# Minibinder design against an IS110 family transposase

The target is an IS110 family transposase from Pseudomonadota, possibly a single domain of the protein.

Target sequence: MLLYNNFTGLDIGKFNFVVAIHGKKETKEYNNNSNGIADFIKDYKKEISSALCVLETTGGYEIELLLTLCNQGFAVHRANTRKVKNFIRSFGNAAKTDSLDAKALALYGFERSERLELFISTI

Starting binder sequence: NLSEKEKEAFLKLKKLEKKFPDYIVEEVEDYIENGYIKNPEELRDLVDRILDRFEKFVRRNFGDSLSEEVLNEIIEEVREFGEELIKKYQ

Co-folded model of the target and the binder:
């Protein structure tokens, strides 16, 4: 039985981030700043309240979103880039792109949920 | 003396201060393991970027609740850790 109702993948770059929910085709993009993060949380609060959010290290650009989600009590896993890349390859998905996208991160959460540790649960 | 909100904010910030150095180490190790750090300058760029965003988050989320002196002290301690980490890998 899954600990979470669903999984949200967050593909975070310098200026924006992309949101994907496992099992849904649509993605949505937000500015990677305080306003964009607030807008994301407002739009997705119901979806992420009982879900695990999955993001990867992106050289510090993930920090504001990561800490904001943790501070507001949402479940977040900060994935290791190599582990996600290895997962994608082992899942039989021939890489047409080398980048990890939000859908891949959401799938990683879904397939590995029982092994994923929360980043910070006590902020 | 302090309001209940100020006490809660201080406790949250102290917990973050205690844990965040470990998070810096984890990201640096991930980047080194993946071959993204090719020289000392790239290590410094990574650590500085992480610390700048930590500071931005702290000031935005605690600046209305805690004095600038408290914020500065905590941010300086984490930045000192960052400098020690850079030195360790040089």
């Amino acid at each position: 039985m899954l600990l979470y109702n669903n999984f949200t993948g967050l593909d975070i770059g310098k200026f924006n981030f992309v949101v994907a929910i496992h099992g849904k085709k649509e993605t949505k993009e937000y500015n990677n700043n305080s306003n964009g993060i607030a807008d994301f949380i407002k739009d997705y609060k119901k979806e992420i309240s009982s879900a695990l959010c999955v993001l990867e290290t992106t050289g510090g650009y993930e920090i504001e979103l990561l800490l904001t989600l943790c501070n507001q009590g949402f479940a977040v896993h900060r994935a290791n880039t190599r582990k996600v890349k290895n997962f994608i390859r082992s899942f039989g998905n021939a890489a047409k792109t080398d980048s990890l996208d939000a859908k891949a991160l959401a799938l990683y959460g879904f397939e590995r949920s029982e092994r994923l540790e929360l980043f910070i649960s006590t902020i | 003396n302090l309001s209940e909100k100020e006490k809660e904010a201080f406790l949250k910030l102290k917990k973050l201060e205690k844990k965040f150095p470990d998070y810096i180490v984890e990201e640096v190790e991930d980047y080194i393991e993946n071959g993204y750090i090719k020289n000392p300058e790239e290590l410094r760029d990574l650590v500085d970027r992480i610390l700048d965003r930590f500071e931005k988050f702290v000031r935005r989320n605690f600046g209305d609740s805690l004095s600038e002196e408290v914020l500065n002290e905590i941010i300086e301690e984490v930045r000192e850790f960052g400098e020690e980490l850079i030195k360790k890998y040089q």

All structures and binding effects described here are computed predictions, not measurements.

## 1. Leu46→Gln

Swapping Leu46 for Gln in the binder's second helix is computed to be strongly unfavorable. In the parent, meaning the best design so far, the leucine rests against target Gly59. The mutant cannot be placed on the target with confidence. Glycine leaves the backbone exposed, and a nonpolar side chain probably covers it better than an amide that needs hydrogen-bond partners. Leu46 stays.

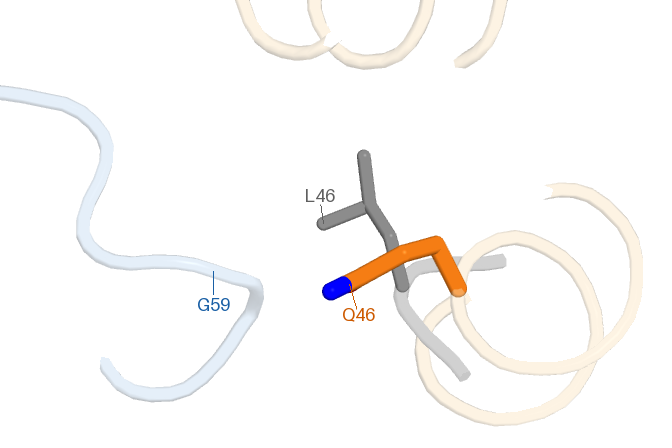
Leu46→Gln near target Gly59, with the old side chain in gray, the new one in orange and target residues in blue. These views use one predicted model apiece and draw its polar contacts as dashes; the description keeps to bonds found in a majority of the models.

## 2. Tyr31→Asn

Predicted affinity falls with Tyr31→Asn, in the binder's first helix. The tyrosine lies against target Gly59 and hydrogen-bonds to its backbone, whereas the shorter asparagine only grazes it. Binder Glu27 also loses its packing against Gly59, and binder Asp30 its hydrogen bond to target Thr57. The ring's reach seems to help seat this helix, and the parent keeps it.

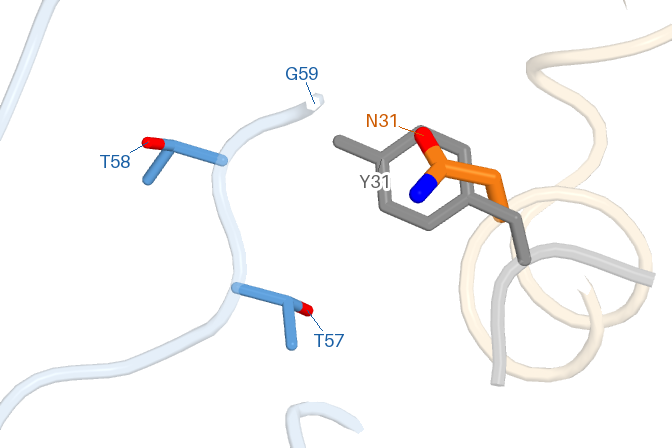
Tyr31→Asn with target Thr57, Thr58 and Gly59.

## 3. Asn34→Glu

The first-helix swap Asn34→Glu is computed to be favorable. Asparagine makes only marginal contact with target Thr81 and Arg82, while glutamate forms a salt bridge with Arg82. The charge pair apparently outweighs the loss of hydrogen bonds from binder Asp30 to target Asn80 and from the backbone of binder Glu33 to Arg82. This mutant becomes the parent.

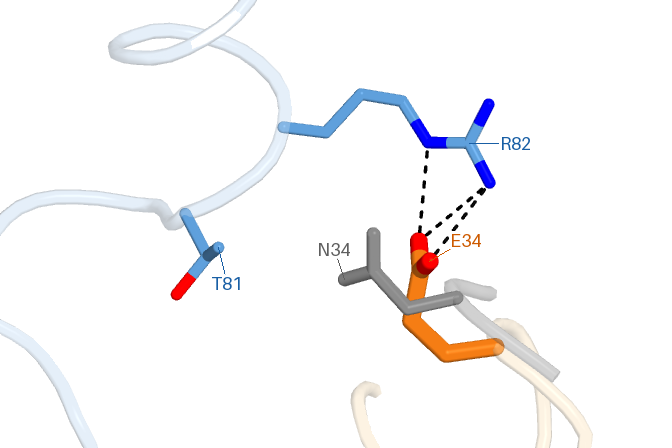
Asn34→Glu beside target Thr81 and Arg82.

## 4. Ile50→Met

With Ile50→Met in the second helix, predicted affinity is essentially unchanged. Both hydrophobic side chains sit against target Ile63. Nearby changes appear to cancel out: binder Leu16 replaces Phe20 against target Leu67, and binder Glu27 trades a hydrogen bond to the target's Gly60 backbone for one to its Thr57. The parent retains Ile50.

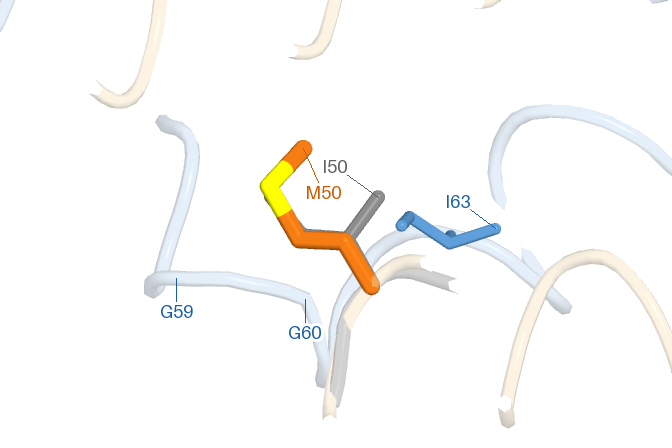
Ile50→Met with target Gly59, Gly60 and Ile63.

## 5. Phe57→Asn

Predicted affinity falls sharply when binder Phe57, in the second helix, becomes Asn. The phenyl ring covers Leu67, Thr68 and Asn71 on a target helix, and without it no reliable binding arrangement emerges. A small polar side chain presumably cannot bury this partly hydrophobic surface. The swap is dropped.

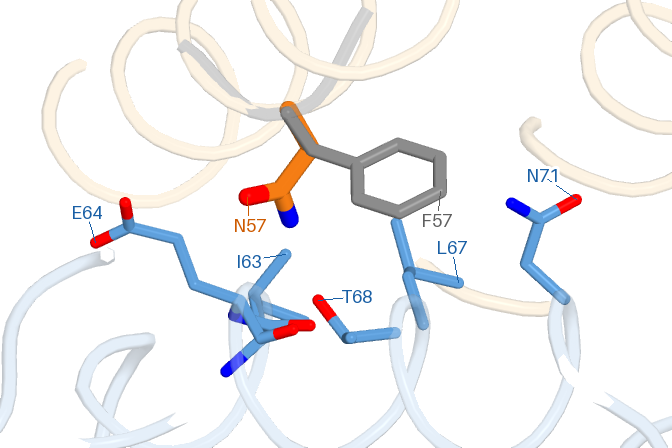
Phe57→Asn laid onto the parent's pose, with target Ile63, Glu64, Leu67, Thr68 and Asn71.

## 6. Glu34→Asp

Shortening binder Glu34 to Asp is computed to be unfavorable. The salt bridge to target Arg82 survives, but binder Phe20 loses contact with target Leu67. The shorter acid may have to shift the helix to reach its partner, though the contacts do not establish this. Glu34 remains.

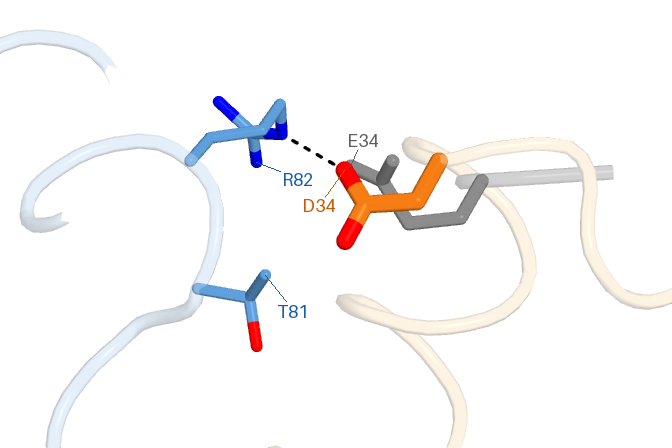
Glu34→Asp next to target Thr81 and Arg82.

## 7. Glu27→Lys

Glu27→Lys, in the first helix, brings a steep fall in predicted affinity. The glutamate lies against target Thr57 and Gly59 and hydrogen-bonds to the backbone of Gly59 and Gly60, although it is close to the like charge of target Glu62. Lysine would remove that repulsion, yet the mutant's placement is too uncertain to interpret. A long, positively charged side chain may simply fit this loop poorly. The parent is unchanged.

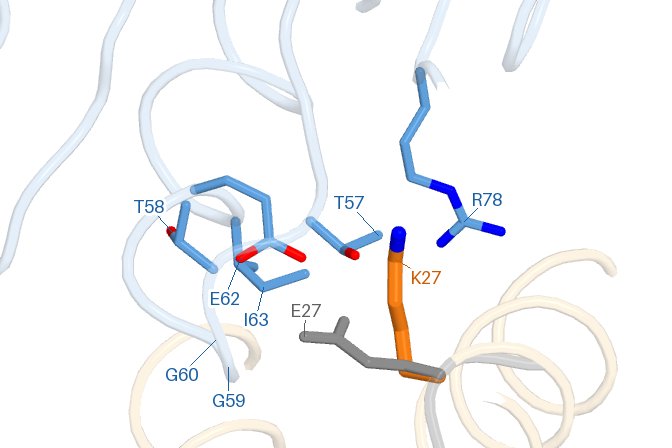
Glu27→Lys superimposed on the parent's pose, with target Thr57 to Gly60, Glu62, Ile63 and Arg78.

## 8. Glu34→Lys

Reversing the charge with Glu34→Lys is computed to be unfavorable. The lysine touches and hydrogen-bonds to target Thr81, but the salt bridge to Arg82 is gone. Binder Phe20 also comes away from target Ile63 and Leu67, and binder Glu27 no longer packs against Gly59. Taken with the Asn and Asp results, this suggests that position 34 needs both glutamate's charge and its length, and Glu34 is kept.

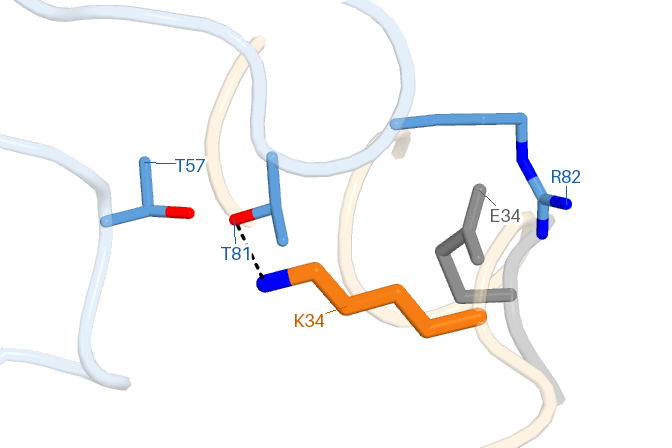
Glu34→Lys with target Thr57, Thr81 and Arg82.

## 9. Lys12→Arg

Predicted affinity falls with the first-helix swap Lys12→Arg. Lysine hydrogen-bonds to the side chain and backbone of target Asn71 and leans on Ile123; arginine keeps only the Ile123 contact. Binder Arg53 gains contact with target Gly60, while binder Glu27 loses its hydrogen bond there. The missing bonds plausibly explain the cost, and Lys12 stays in the parent.

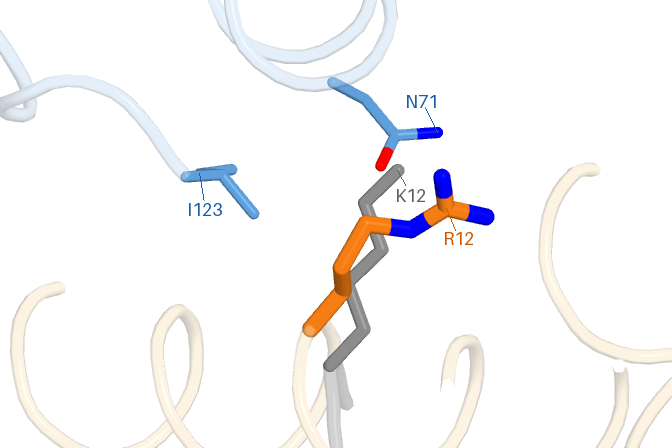
Lys12→Arg near target Asn71 and Ile123.

## 10. Lys12→Arg/Glu27→Ile/Arg53→Asn

Together, Lys12→Arg/Glu27→Ile/Arg53→Asn are computed to be favorable. Binder Arg12 now hydrogen-bonds to target Asn71 but leaves Ile123. Binder Ile27 only brushes target Thr57 and Glu62, giving up the glutamate's backbone hydrogen bonds along with its like-charge repulsion. In the second helix, Asn53 keeps the arginine's contact with target Ile63, loses its Tyr61 contact and Glu64 salt bridge, and hydrogen-bonds to the Gly60 backbone.

Asn53 may be taking over the Gly60 bond while Ile27 relieves the charge conflict, but no single swap can be credited. Arg12 was unfavorable alone, so the gain probably comes from the other swaps or the combination. All three enter the parent.

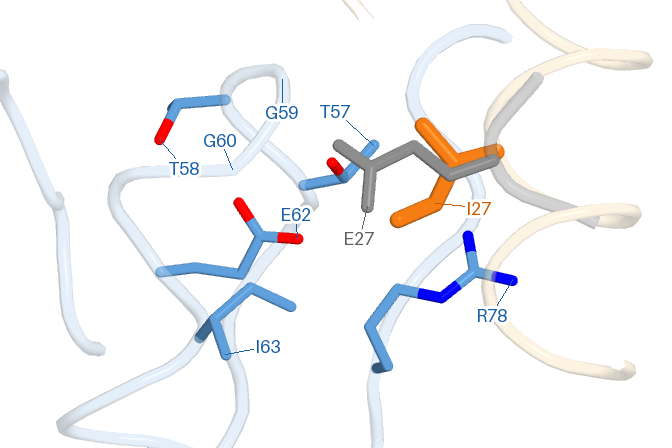
Glu27→Ile with target Thr57 to Gly60, Glu62, Ile63 and Arg78.

## 11. Leu46→Arg/Arg49→Thr/Phe57→Met

For the second-helix mutant Leu46→Arg/Arg49→Thr/Phe57→Met, predicted affinity falls a long way. Binder Arg46 stays against target Gly59 and adds a hydrogen bond to its backbone. Thr49 touches target Gly60 but lacks the arginine's Gly59 hydrogen bond and Tyr61 contact. Met57 reaches target Leu67 and Asn71 but misses Thr68.

In the first helix, Tyr31 gains hydrogen bonds to target Gly60 and Glu62, while Tyr23 loses its bond to Glu62 and Phe20 leaves Ile63. The new polar contacts seem not to make up for thinner packing, although the blame cannot be divided among the swaps. None is kept.

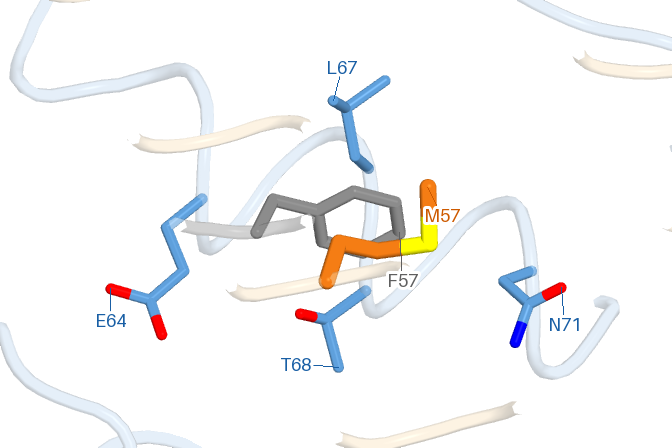
Phe57→Met facing target Glu64, Leu67, Thr68 and Asn71.

## 12. Lys19→Ala/Glu26→Gly/Phe57→Lys

The combination Lys19→Ala/Glu26→Gly/Phe57→Lys is computed to be highly unfavorable, and no dependable complex is modelled. In the parent's first helix, Lys19 hardly reaches target Thr122, but Glu26 lies against Arg78 and forms a salt bridge with it. Glycine removes that pairing and tends to weaken helices, while Lys57 replaces the ring over target Leu67 with a charged chain. Either could be costly, and the parent stands.

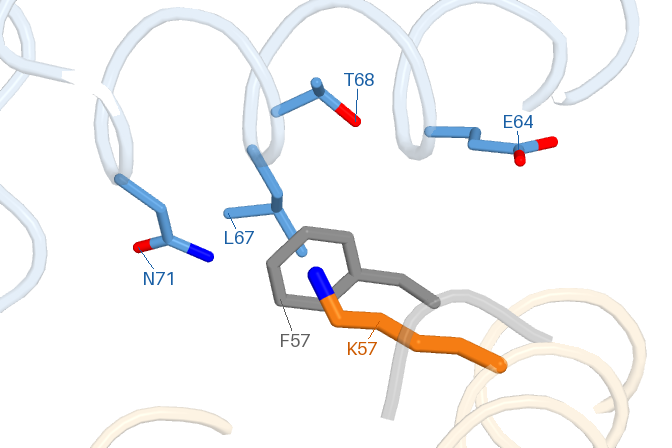
Phe57→Lys with target Glu64, Leu67, Thr68 and Asn71.

## 13. Leu46→Met/Arg49→Lys/Ile50→Val

Predicted affinity falls steeply with Leu46→Met/Arg49→Lys/Ile50→Val, all in the second helix. Binder Met46 loses the leucine's steady contact with target Gly59, and Val50 loses the isoleucine's light touch on Gly59, Gly60 and Ile63. Lys49 preserves the Gly59 backbone hydrogen bond but rests on Gly60 instead of Tyr61. Binder Tyr31 and Glu33 gain contacts with target Thr57 and Arg82, respectively. These chemically conservative swaps together appear to loosen the fit around the glycine loop, and they are discarded.

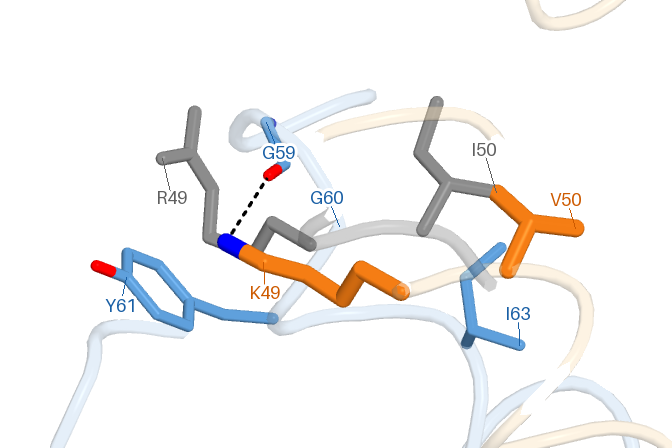
Arg49→Lys and Ile50→Val with target Gly59, Gly60, Tyr61 and Ile63.

## 14. Asp30→Glu

Lengthening binder Asp30 to Glu in the first helix is computed to be favorable. In the parent the aspartate forms a salt bridge with Arg78 on a target strand, and glutamate keeps it. Binder Arg12 gains a hydrogen bond to the backbone of target Asn71, while binder Leu16 leaves Ile123. The contacts do not clearly explain the gain, though extra reach may ease the pairing, and glutamate generally suits helices better. Glu30 is carried forward.

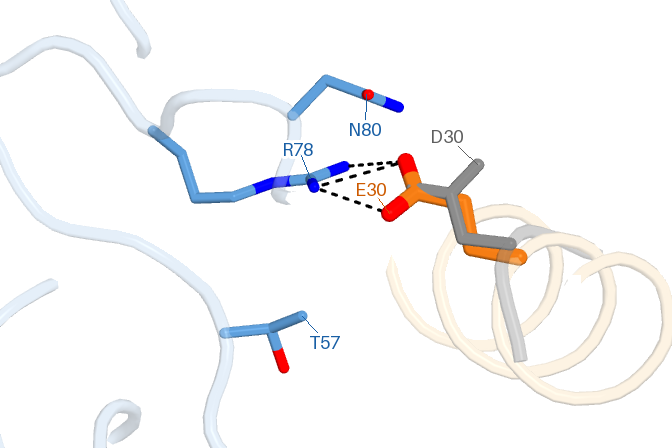
Asp30→Glu with target Thr57, Arg78 and Asn80.

## 15. Ile50→Tyr

When binder Ile50 becomes Tyr, predicted affinity falls. The isoleucine contacts target Ile63. Tyrosine extends this to Gly59, Gly60 and Glu62, and hydrogen-bonds to Thr57, Glu62 and the Gly60 backbone. Binder Glu30 also gains a bond to target Asn80.

However, binder Tyr31 loses its packing against Gly59, Arg49 leaves Tyr61, and Asn53 loses its Gly60 hydrogen bond. Since methionine was tolerated, the bulky ring probably makes its contacts by displacing its neighbors. Ile50 is retained.

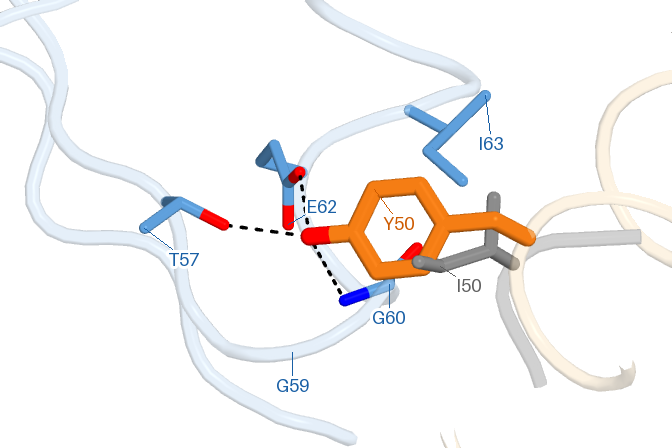
Ile50→Tyr among target Thr57, Gly59, Gly60, Glu62 and Ile63.

## 16. Glu30→Ser

The swap Glu30→Ser is computed to be unfavorable. Short and uncharged, serine loses the salt bridge to target Arg78 and finds no stable partner. Binder Ile27 also slips from target Thr57, and binder Lys56 from target Glu64. The charge pair may therefore help hold the wider interface in position. The parent keeps Glu30.

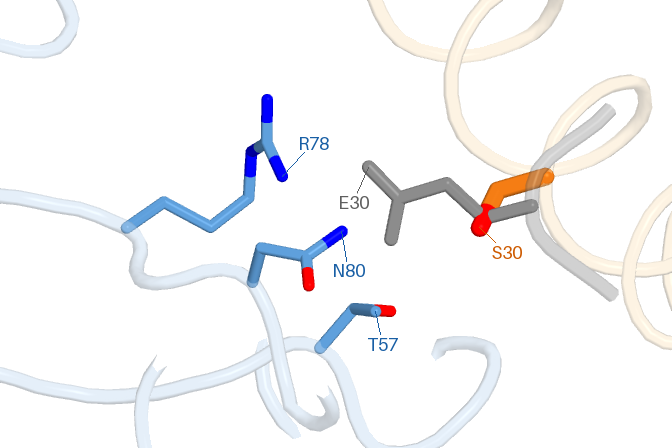
Glu30→Ser near target Thr57, Arg78 and Asn80.

## The final design and what the target wants

The best design is mutant 14, which carries Lys12→Arg/Glu27→Ile/Asp30→Glu/Asn34→Glu/Arg53→Asn. Its interface is modelled with confidence, and its predicted affinity is far above that of the starting binder.

Final binder sequence: NLSEKEKEAFLRLKKLEKKFPDYIVEIVEEYIEEGYIKNPEELRDLVDRILDNFEKFVRRNFGDSLSEEVLNEIIEEVREFGEELIKKYQ

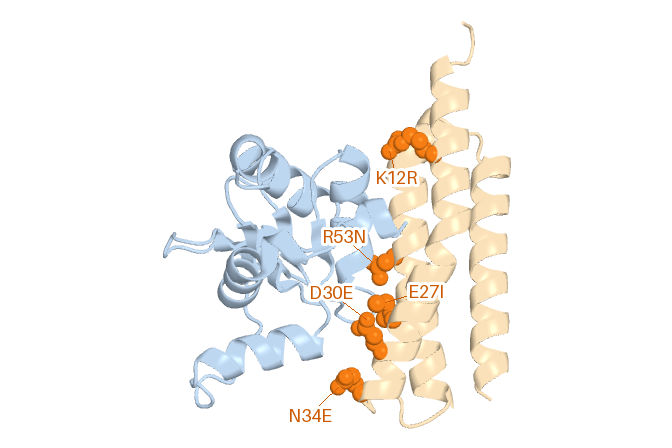
The whole final complex, with the target in pale blue, the binder in pale orange and side chains that differ from the start as orange spheres.

The predictions favor acidic side chains opposite the target's arginines: binder Glu26 and Glu30 at Arg78, and Glu34 at Arg82. At positions 30 and 34, glutamate does better than aspartate, even though both form the salt bridge.

Along the target helix, they favor hydrophobic cover. Binder Phe57 spans Leu67, Thr68 and Asn71, and every mutant lacking it fares much worse. Binder position 50 suits a medium-sized nonpolar residue, Ile or Met, against Ile63. Binder Phe20 and Tyr23 add aromatic packing around Ile63, though neither was varied.

At the target's Gly59–Gly60 loop, the favored arrangement combines close packing from binder Leu46 and Tyr31 with backbone hydrogen bonds from Tyr31, Arg49 and Asn53. Binder Asn53, Ile27 and Arg12, the last bonding to target Asn71, are supported only as a set.

The predictions argue against small or polar replacements for binder Tyr31, Leu46 and Phe57, lysine at positions 27 and 34, removing the acid at 30, and a bulky ring at 50 that gains contacts at its neighbors' expense.